A binder for this site has to cover a patch of β-strands where greasy side chains lie among charged ones, burying the former without leaving the latter short of partners. The target is a DUF2188 domain-containing protein, and the binder is a helical minibinder of 94 residues. All structures here are computed, and every change in binding is a prediction rather than a measurement.

Target sequence: MSSERYVVLRYRDGWTVNIGADIVSLHPTEAEADQAARLKVEQAREAGRDAVFVGVLNTHTHLEEDR

Starting binder: SNLENALIPMEKLSPAQRKERIEDLLNKGRTNLERFKREIYPKATALDLLDIFKQMAQKTKREAKAAGASKEILKELDDLLADIDKAMERVRAQ

The two are predicted to dock like this:
């Protein structure tokens, strides 16, 4: 595994922080998940690990399919 | 909210809970792919997201097999994997 890829994904009524396929934390808002993911990347890099923040799968609008 | 339930390992769940978790993860994978298609990403980011979605679906398929999921669920996971591969092909052709 060349690097730890952090992503923020919508999950049910909240947001997950994933490292690759693994959910590592859950948050009630996108902003909290984004902040947590970026902090985890920073901490991993300080520990000498190869970590990157891939992004947020954004759903800023209320999609009708979510109903 | 039952958000913390998503962190409970599959092997600690009852058979009914495993089935529900597998269905939730399948729905999450399908929703992730559909949301991905509605946004524009730099090519490298798009490929990273799709690879992550593929790894998630592959993990869910392994867990579904271990939990004895129905043929219908396993087919839906295979269909999701195929659709993710098609999306990756489309991004690579850009």
């Amino acid at each position: 595994m060349s690097s730890e890829r952090y992503v923020v994904l919508r999950y049910r009524d909240g947001w997950t922080v994933n490292i690759g396929a693994d959910i590592v934390s859950l948050h009630p808002t996108e902003a909290e998940a984004d902040q947590a993911a970026r902090l985890k990347v920073e901490q991993a890099r300080e520990a000498g690990r190869d970590a990157v923040f891939v992004g947020v799968l954004n759903t800023h609008t209320h999609l009708e399919e979510d109903r | 909210s039952n958000l913390e339930n998503a962190l409970i390992p599959m092997e600690k769940l009852s058979p009914a809970q495993r089935k529900e978790r597998i269905e939730d993860l399948l729905n999450k994978g399908r929703t992730n792919l559909e949301r991905f298609k509605r946004e524009i990403y730099p090519k490298a980011t798009a490929l990273d997201l799709l690879d992550i979605f593929k790894q998630m679906a592959q993990k869910t398929k392994r867990e579904a097999k271990a939990a004895g999921a129905s043929k219908e669920i396993l087919k839906e996971l295979d269909d999701l994997l195929a659709d993710i591969d098609k999306a990756m092909e489309r991004v690579r052709a850009q």

In the starting model, the binder's first helix lies against target Tyr11, Ile23, Val24 and Leu26. Its second helix runs past target Leu9 to Arg12 and the C-terminal tail, and its third spans target Arg5, Val7 and Gly20 to Asp22. Substitutions are always in the binder. Each candidate is compared with the baseline, the best design so far.

The first candidate changes Leu7 to Val, Arg35 to Tyr and Leu49 to Met. Leu7 rests on target Ile23, Val24 and Leu26, Arg35 on target Arg10, Leu57 and Thr59, and Leu49 on target Val54. The modelled interaction gets weaker, and the binder shifts. Met49 extends along target Val54 to Leu57, but Val7 loses target Val24 and Tyr35 only grazes target His60. These losses may outweigh the gain, though no single substitution can be blamed.

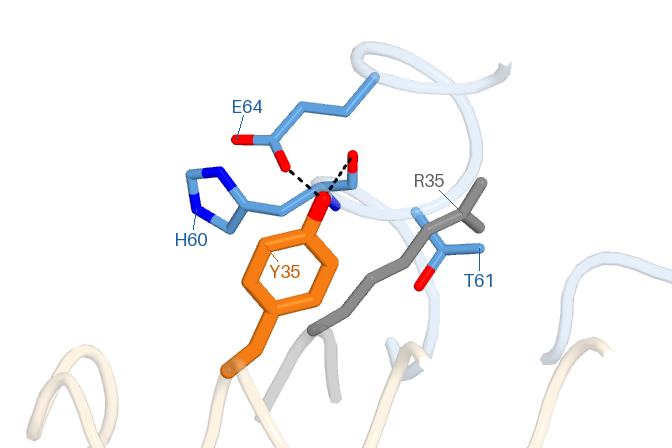
Arg35 to Tyr near target His60, Thr61 and Glu64, with the old binder laid onto the new pose; in close-ups the old side chain is gray, the new one orange and target residues blue. In every panel, a dashed line is a polar contact in that particular model; the description keeps to bonds found in a majority of the models.

Leu7 to Thr, alone, alters the contact with target Ile23, Val24 and Leu26. This candidate scores below the baseline. Thr7 only brushes target Ile23 to Ser25, so a short, polar side chain probably covers this hydrophobic patch less well than leucine.

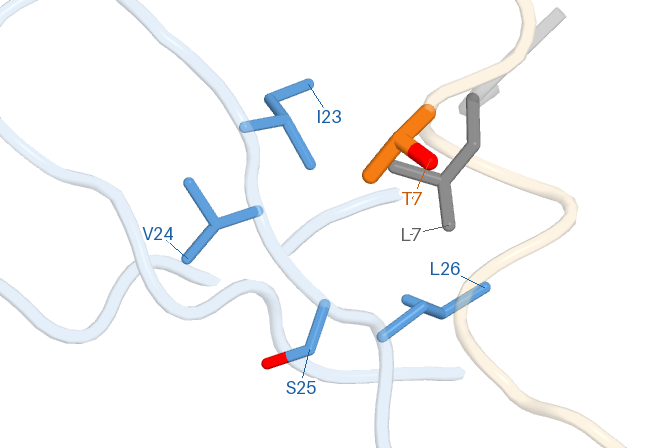
Leu7 to Thr beside target Ile23, Val24, Ser25 and Leu26.

Next come Thr45 to Ile, Ile52 to Leu and Lys59 to Asp. Thr45 skims target Val54, Ile52 sits on target Arg5, Val7 and Gly20, and Lys59 forms a salt bridge with target Asp22. The set is predicted to be very damaging, and no reliable complex emerges. Placing an acid opposite target Asp22 is a plausible cause, but is not tested separately.

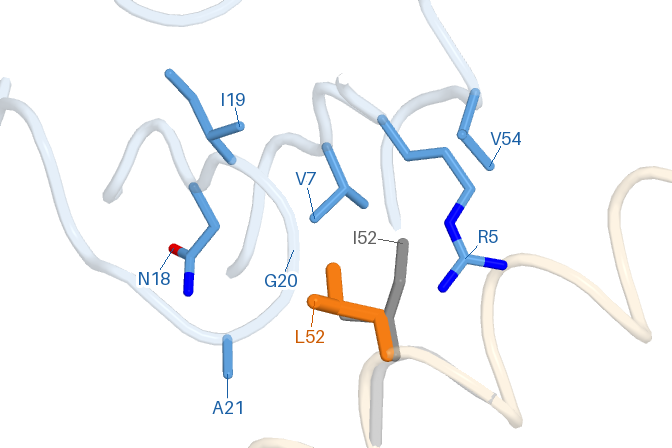
Ile52 to Leu near target Arg5, Val7, Gly20 and Val54, with the variant laid onto the earlier pose.

Ala6 to Phe enlarges a residue that touches target Tyr11 and Leu26. The change is computed to be unfavorable. Phe6 finds only the same partners, while binder Lys28 loses target Leu9. The ring may nudge the helices without adding useful packing.

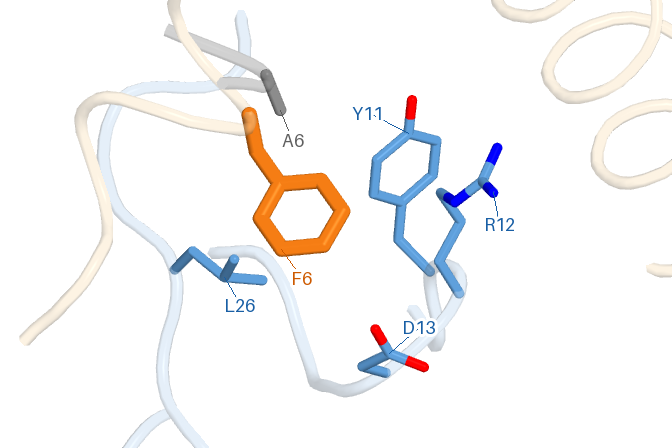
Ala6 to Phe beside target Tyr11, Arg12, Asp13 and Leu26.

Ile52 to Val removes one carbon from the side chain lying on target Arg5, Val7 and Gly20. The candidate is expected to be a much weaker binder. Val52 keeps target Val7 and Gly20 but no longer reaches target Arg5, and binder Lys28 again leaves target Leu9. Isoleucine's full length appears to be needed to fill this spot.

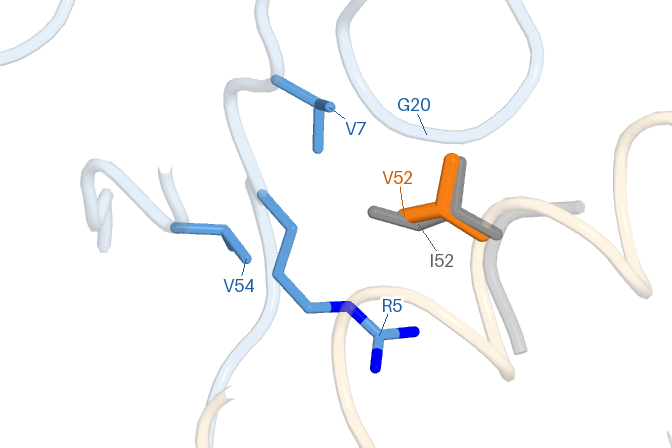
Ile52 to Val among target Arg5, Val7, Gly20 and Val54.

Tyr41 to Phe, Phe53 to Tyr and Gln55 to Met are tried together. Phe53 presses on target Leu9 and Leu57, whereas Tyr41 lightly meets target Val56 to Asn58, and Gln55 target Arg5, Gly20 and Ala21. The result scores far below the baseline. Met55 settles on target Gly20 and Ala21, but Phe41 only grazes target Leu57, and Tyr53 loosens from both leucines. A hydroxyl may be unwelcome between them, although its effect is not isolated.

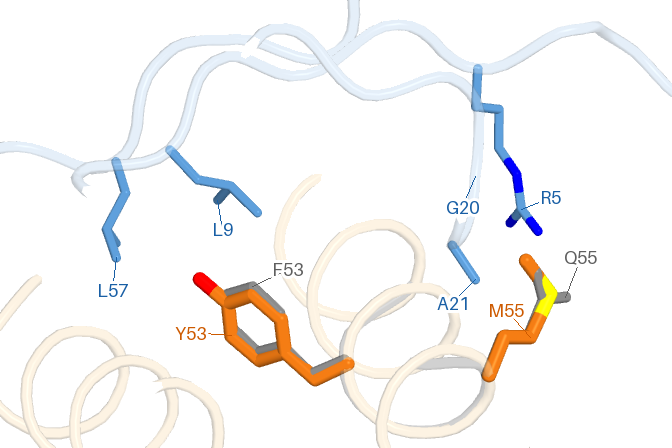
Gln55 to Met and Phe53 to Tyr near target Arg5, Leu9, Gly20, Ala21 and Leu57.

Another candidate combines Ser1 to Lys, Lys28 to Asp and Lys59 to Ala. Ser1 has no lasting partner, Lys28 lies on target Leu9 and Tyr11 and hydrogen-bonds to target Thr16, and Lys59 pairs with target Asp22. The modelled interaction gets far weaker, with no dependable placement. Alanine cannot form the salt bridge and aspartate is poorly suited to hydrophobic packing, so either could contribute.

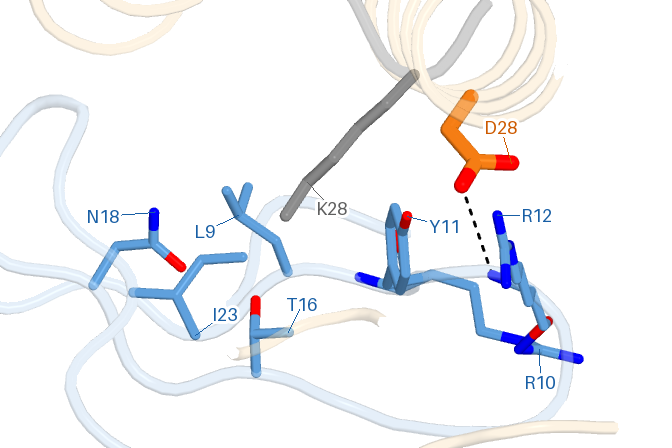
Lys28 to Asp near target Leu9, Arg10, Tyr11 and Thr16.

Asn32 to Tyr, Glu39 to Gln and Thr45 to Trp alter residues that meet target Leu57, Asn58 and, faintly, Val54, respectively. Together they are computed to be strongly unfavorable. The binding arrangement becomes uncertain. Two large rings in place of small side chains might crowd the interface, but there are no trustworthy contacts to check.

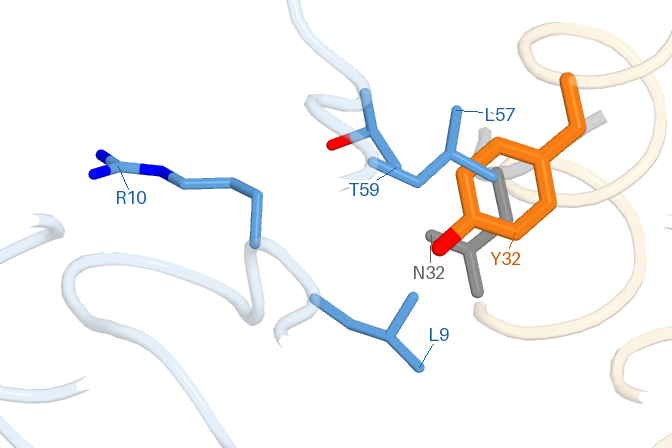
Asn32 to Tyr near target Leu9, Arg10, Leu57 and Thr59.

Arg38 to Gly, Thr45 to Ile and Lys59 to Tyr replace the salt-bridge partners of target Glu65 and Asp22, along with the light touch on target Val54. A much weaker binder is expected, again without a credible pose. Losing both ion pairs could account for this, as could a helix-loosening glycine.

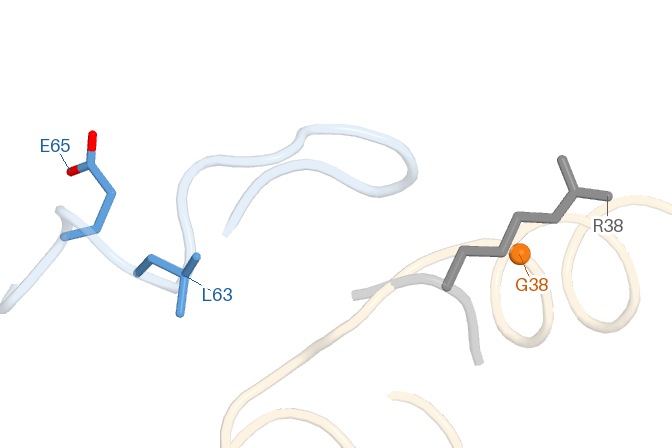
Arg38 to Gly beside target Leu63 and Glu65.

Met56 to Val changes the side chain that bridges target Leu9 and Ala21. It scores far below the baseline. Val56 retains only target Ala21, and binder Lys28 also loses target Leu9. Binder Leu49 and Ile52 pick up contacts, yet these apparently do not make up for uncovering that leucine. Methionine's reach seems to matter, and valine is also less comfortable in a helix.

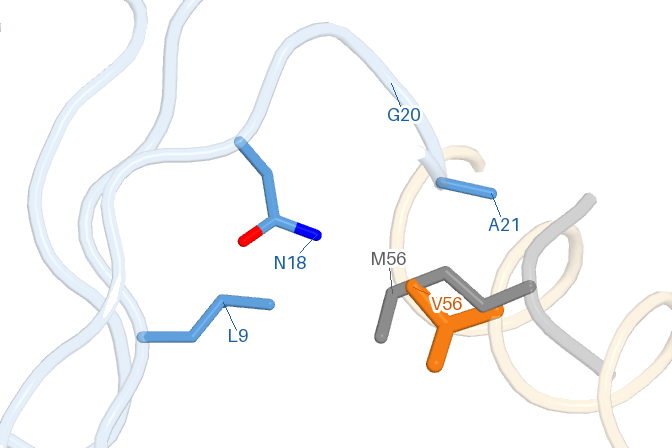
Met56 to Val near target Leu9, Asn18, Gly20 and Ala21.

Asn32 to Glu puts a charge on a residue touching target Leu57. The substitution is predicted to be very damaging. Glu32 keeps that contact but gains no salt bridge with nearby target Arg10. Binder Arg35 leaves that arginine, and binder Lys28 leaves target Leu9. An unpaired carboxylate beside leucines may be costly to strip of water.

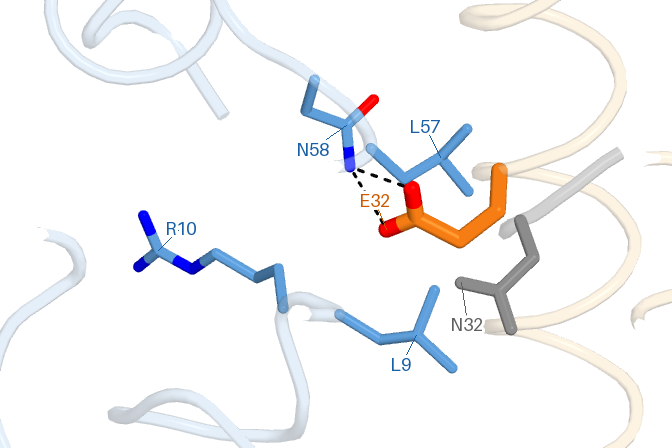
Asn32 to Glu among target Leu9, Arg10, Leu57 and Asn58.

Arg38 to Tyr, alone, replaces the ionic partner of target Glu65. The modelled interaction gets much weaker. Tyr38 finds no stable contact, which suggests that the charge pairing with the target's acidic tail is valuable at this stage.

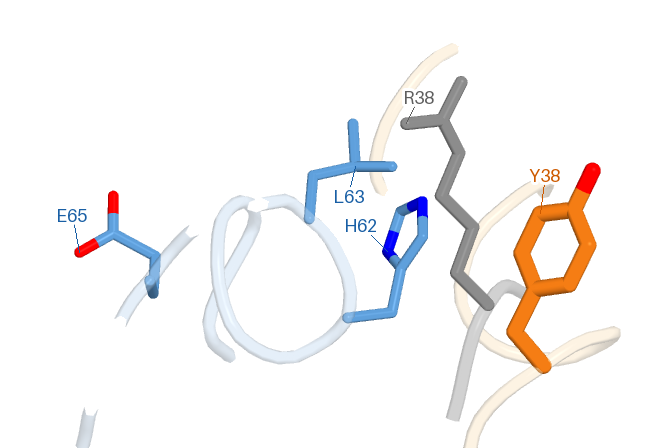
Arg38 to Tyr near target His62, Leu63 and Glu65.

Phe36 to Asp affects a residue that only just reaches target Leu57. The change is computed to be unfavorable. Asp36 has no steady partner, and binder Lys28 moves from target Leu9 and Tyr11 to target Arg12 and Asp13. The lost direct contact explains little, so the ring may instead support the binder's own helix packing.

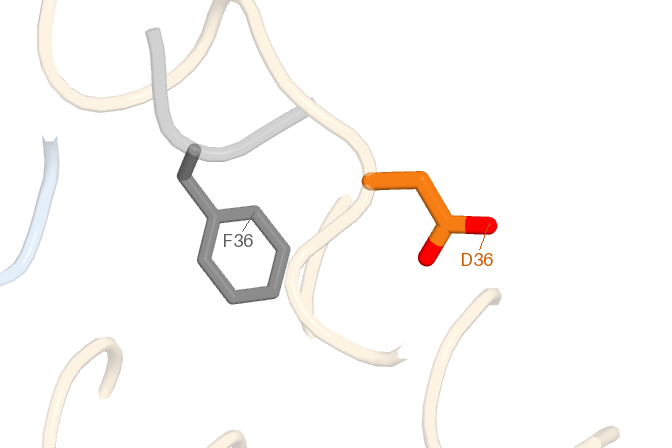
Phe36 to Asp, with the old binder laid onto the new pose and no target residue close enough to draw.

Ile52 to Asp returns to the position over target Arg5, Val7 and Gly20. This candidate is expected to be a far weaker binder, and it has no convincing pose. Although an arginine is close, the position seems to need hydrophobic bulk, in keeping with the valine result.

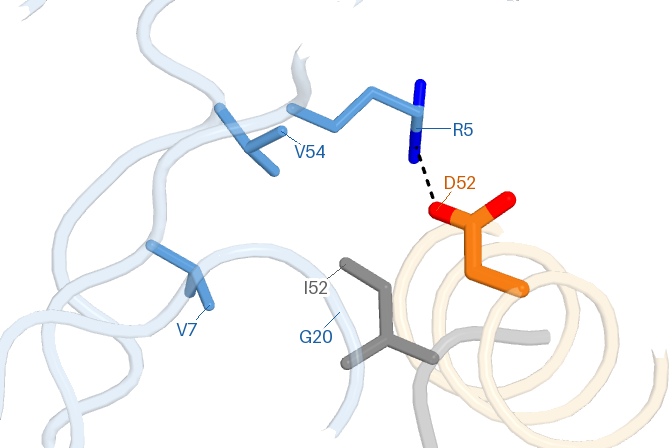
Ile52 to Asp among target Arg5, Val7, Gly20 and Val54.

Lys28 to His changes the residue that lies on target Leu9 and Tyr11 and hydrogen-bonds to target Thr16. It scores above the baseline and is carried forward. His28 keeps only target Tyr11, while binder Asn2 gains a backbone hydrogen bond with target Arg12. The contacts alone do not explain the gain. A compact, mostly neutral ring may suit a surface flanked by target Arg10 and Arg12 better than a positive charge does.

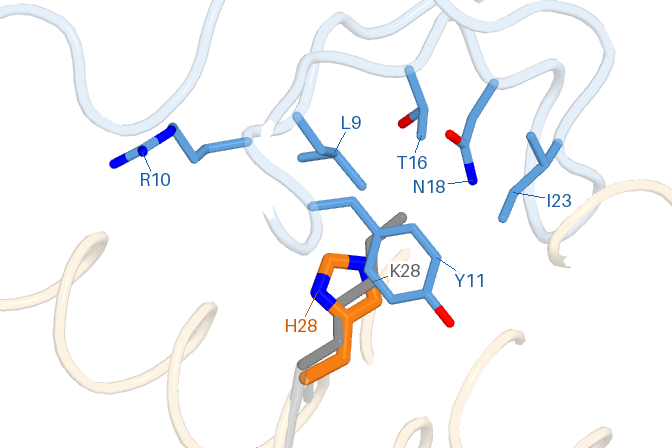
Lys28 to His near target Leu9, Arg10, Tyr11 and Thr16.

On this new baseline, Ala6 to Lys, His28 to Phe and Asn32 to Leu are combined. Ala6 touches target Tyr11 and Leu26, His28 target Tyr11, and Asn32 target Leu57. The set is predicted to be severely damaging, leaving the placement unresolved. Extra bulk at position 6 or lost hydrogen-bonding groups at 28 and 32 could each play a part.

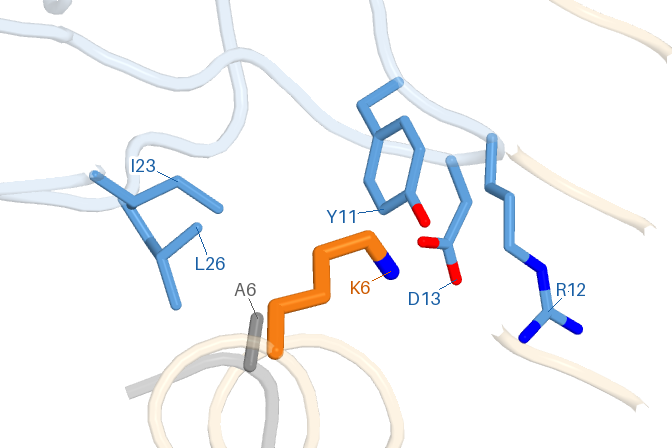
Ala6 to Lys near target Tyr11, Arg12, Ile23 and Leu26.

Lys59 to Arg keeps a positive charge on the partner of target Asp22. The modelled interaction gets weaker. Arg59 still makes the salt bridge, and elsewhere binder His28 gains a hydrogen bond to the backbone of target Arg10 while binder Arg35 loses target Asn58. These contacts offer no clear cause, though lysine's slimmer tip may fit better.

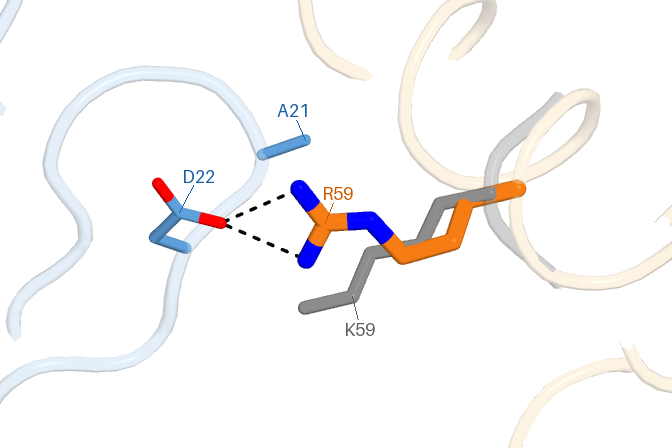
Lys59 to Arg beside target Ala21 and Asp22.

Arg35 to Asn, Gln55 to Met and Met56 to Tyr come next. In this baseline Arg35 leans on target Arg10 and Asn58, Gln55 skims target Arg5, Gly20 and Ala21, and Met56 covers target Leu9 and Ala21. The candidate scores far lower. Asn35 only brushes target Asn58 to His60, Met55 remains marginal, and Tyr56 trades target Leu9 for Ile23. Losing that leucine echoes Met56 to Val, but the other substitutions may share the cost.

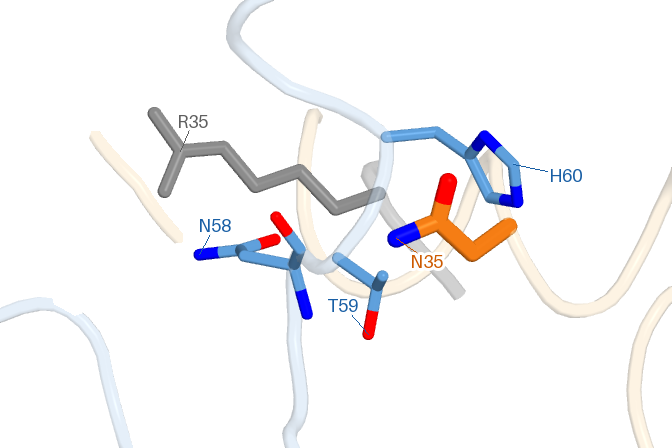
Arg35 to Asn near target Asn58, Thr59 and His60, with the old binder laid onto the new pose.

Asp24 to Asn, Glu39 to Arg and Ile40 to Val are made together. Asp24 touches and hydrogen-bonds to target Tyr11 and forms a salt bridge with target Arg12, while the two loop residues have no persistent partner in this baseline. The combination is predicted to be advantageous and is kept. Asn24 lies against target Tyr11 and Arg12 without those polar bonds, and Arg39 and Val40 make no steady contact. Binder His28 now touches target Leu9 and hydrogen-bonds to the backbone of target Arg10, and binder Thr31 meets that arginine too. Better seating of the second helix may be the reason, but the credit cannot be divided among the substitutions.

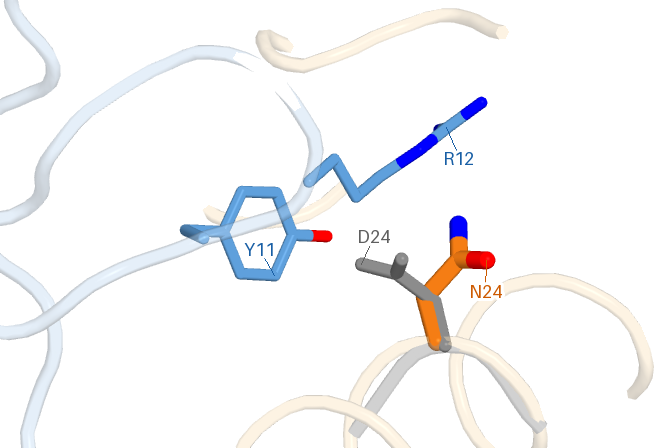
Asp24 to Asn beside target Tyr11 and Arg12, with the old binder laid onto the new pose.

The best design overall carries Lys28 to His, Asp24 to Asn, Glu39 to Arg and Ile40 to Val. Its interface is modelled with confidence, and it is expected to be a much stronger binder than the start.

Final binder: SNLENALIPMEKLSPAQRKERIENLLNHGRTNLERFKRRVYPKATALDLLDIFKQMAQKTKREAKAAGASKEILKELDDLLADIDKAMERVRAQ

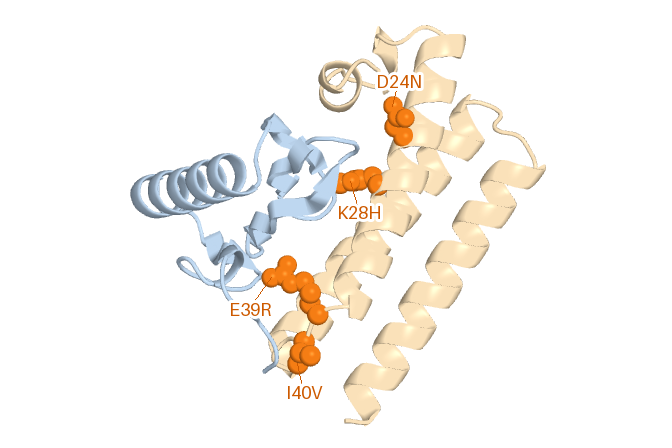
The final complex, with the target pale blue, the binder pale orange and the side chains that differ from the start as orange spheres.

For this target, the predictions favor hydrophobic side chains with enough reach to cover the strands. In the binder, these are Ile52 over target Arg5, Val7, Gly20 and Val54, Met56 and Phe53 on target Leu9, and Leu7 on target Ile23 to Leu26. Single substitutions support positions 7, 52 and 56 most directly. Position 6, against target Tyr11, does better with alanine than with a large ring.

Along target Leu9 to Arg12, the models favor compact, largely neutral polar residues. Binder His28 and Asn32 both hydrogen-bond to the backbone of target Arg10, and Asn24 lies alongside, though its own benefit is unproven. Charges complete the interface, with binder Asp48 and Asp51 paired to target Arg5, and binder Lys59, preferred over arginine, paired to target Asp22. Binder Arg38 also appears worth keeping, although its bridge to target Glu65 is not among the final contacts. The predictions argue against shortening the hydrophobic anchors, replacing binder Phe36 with an acid, or putting an acid at position 32 or 52 merely because a target arginine is near.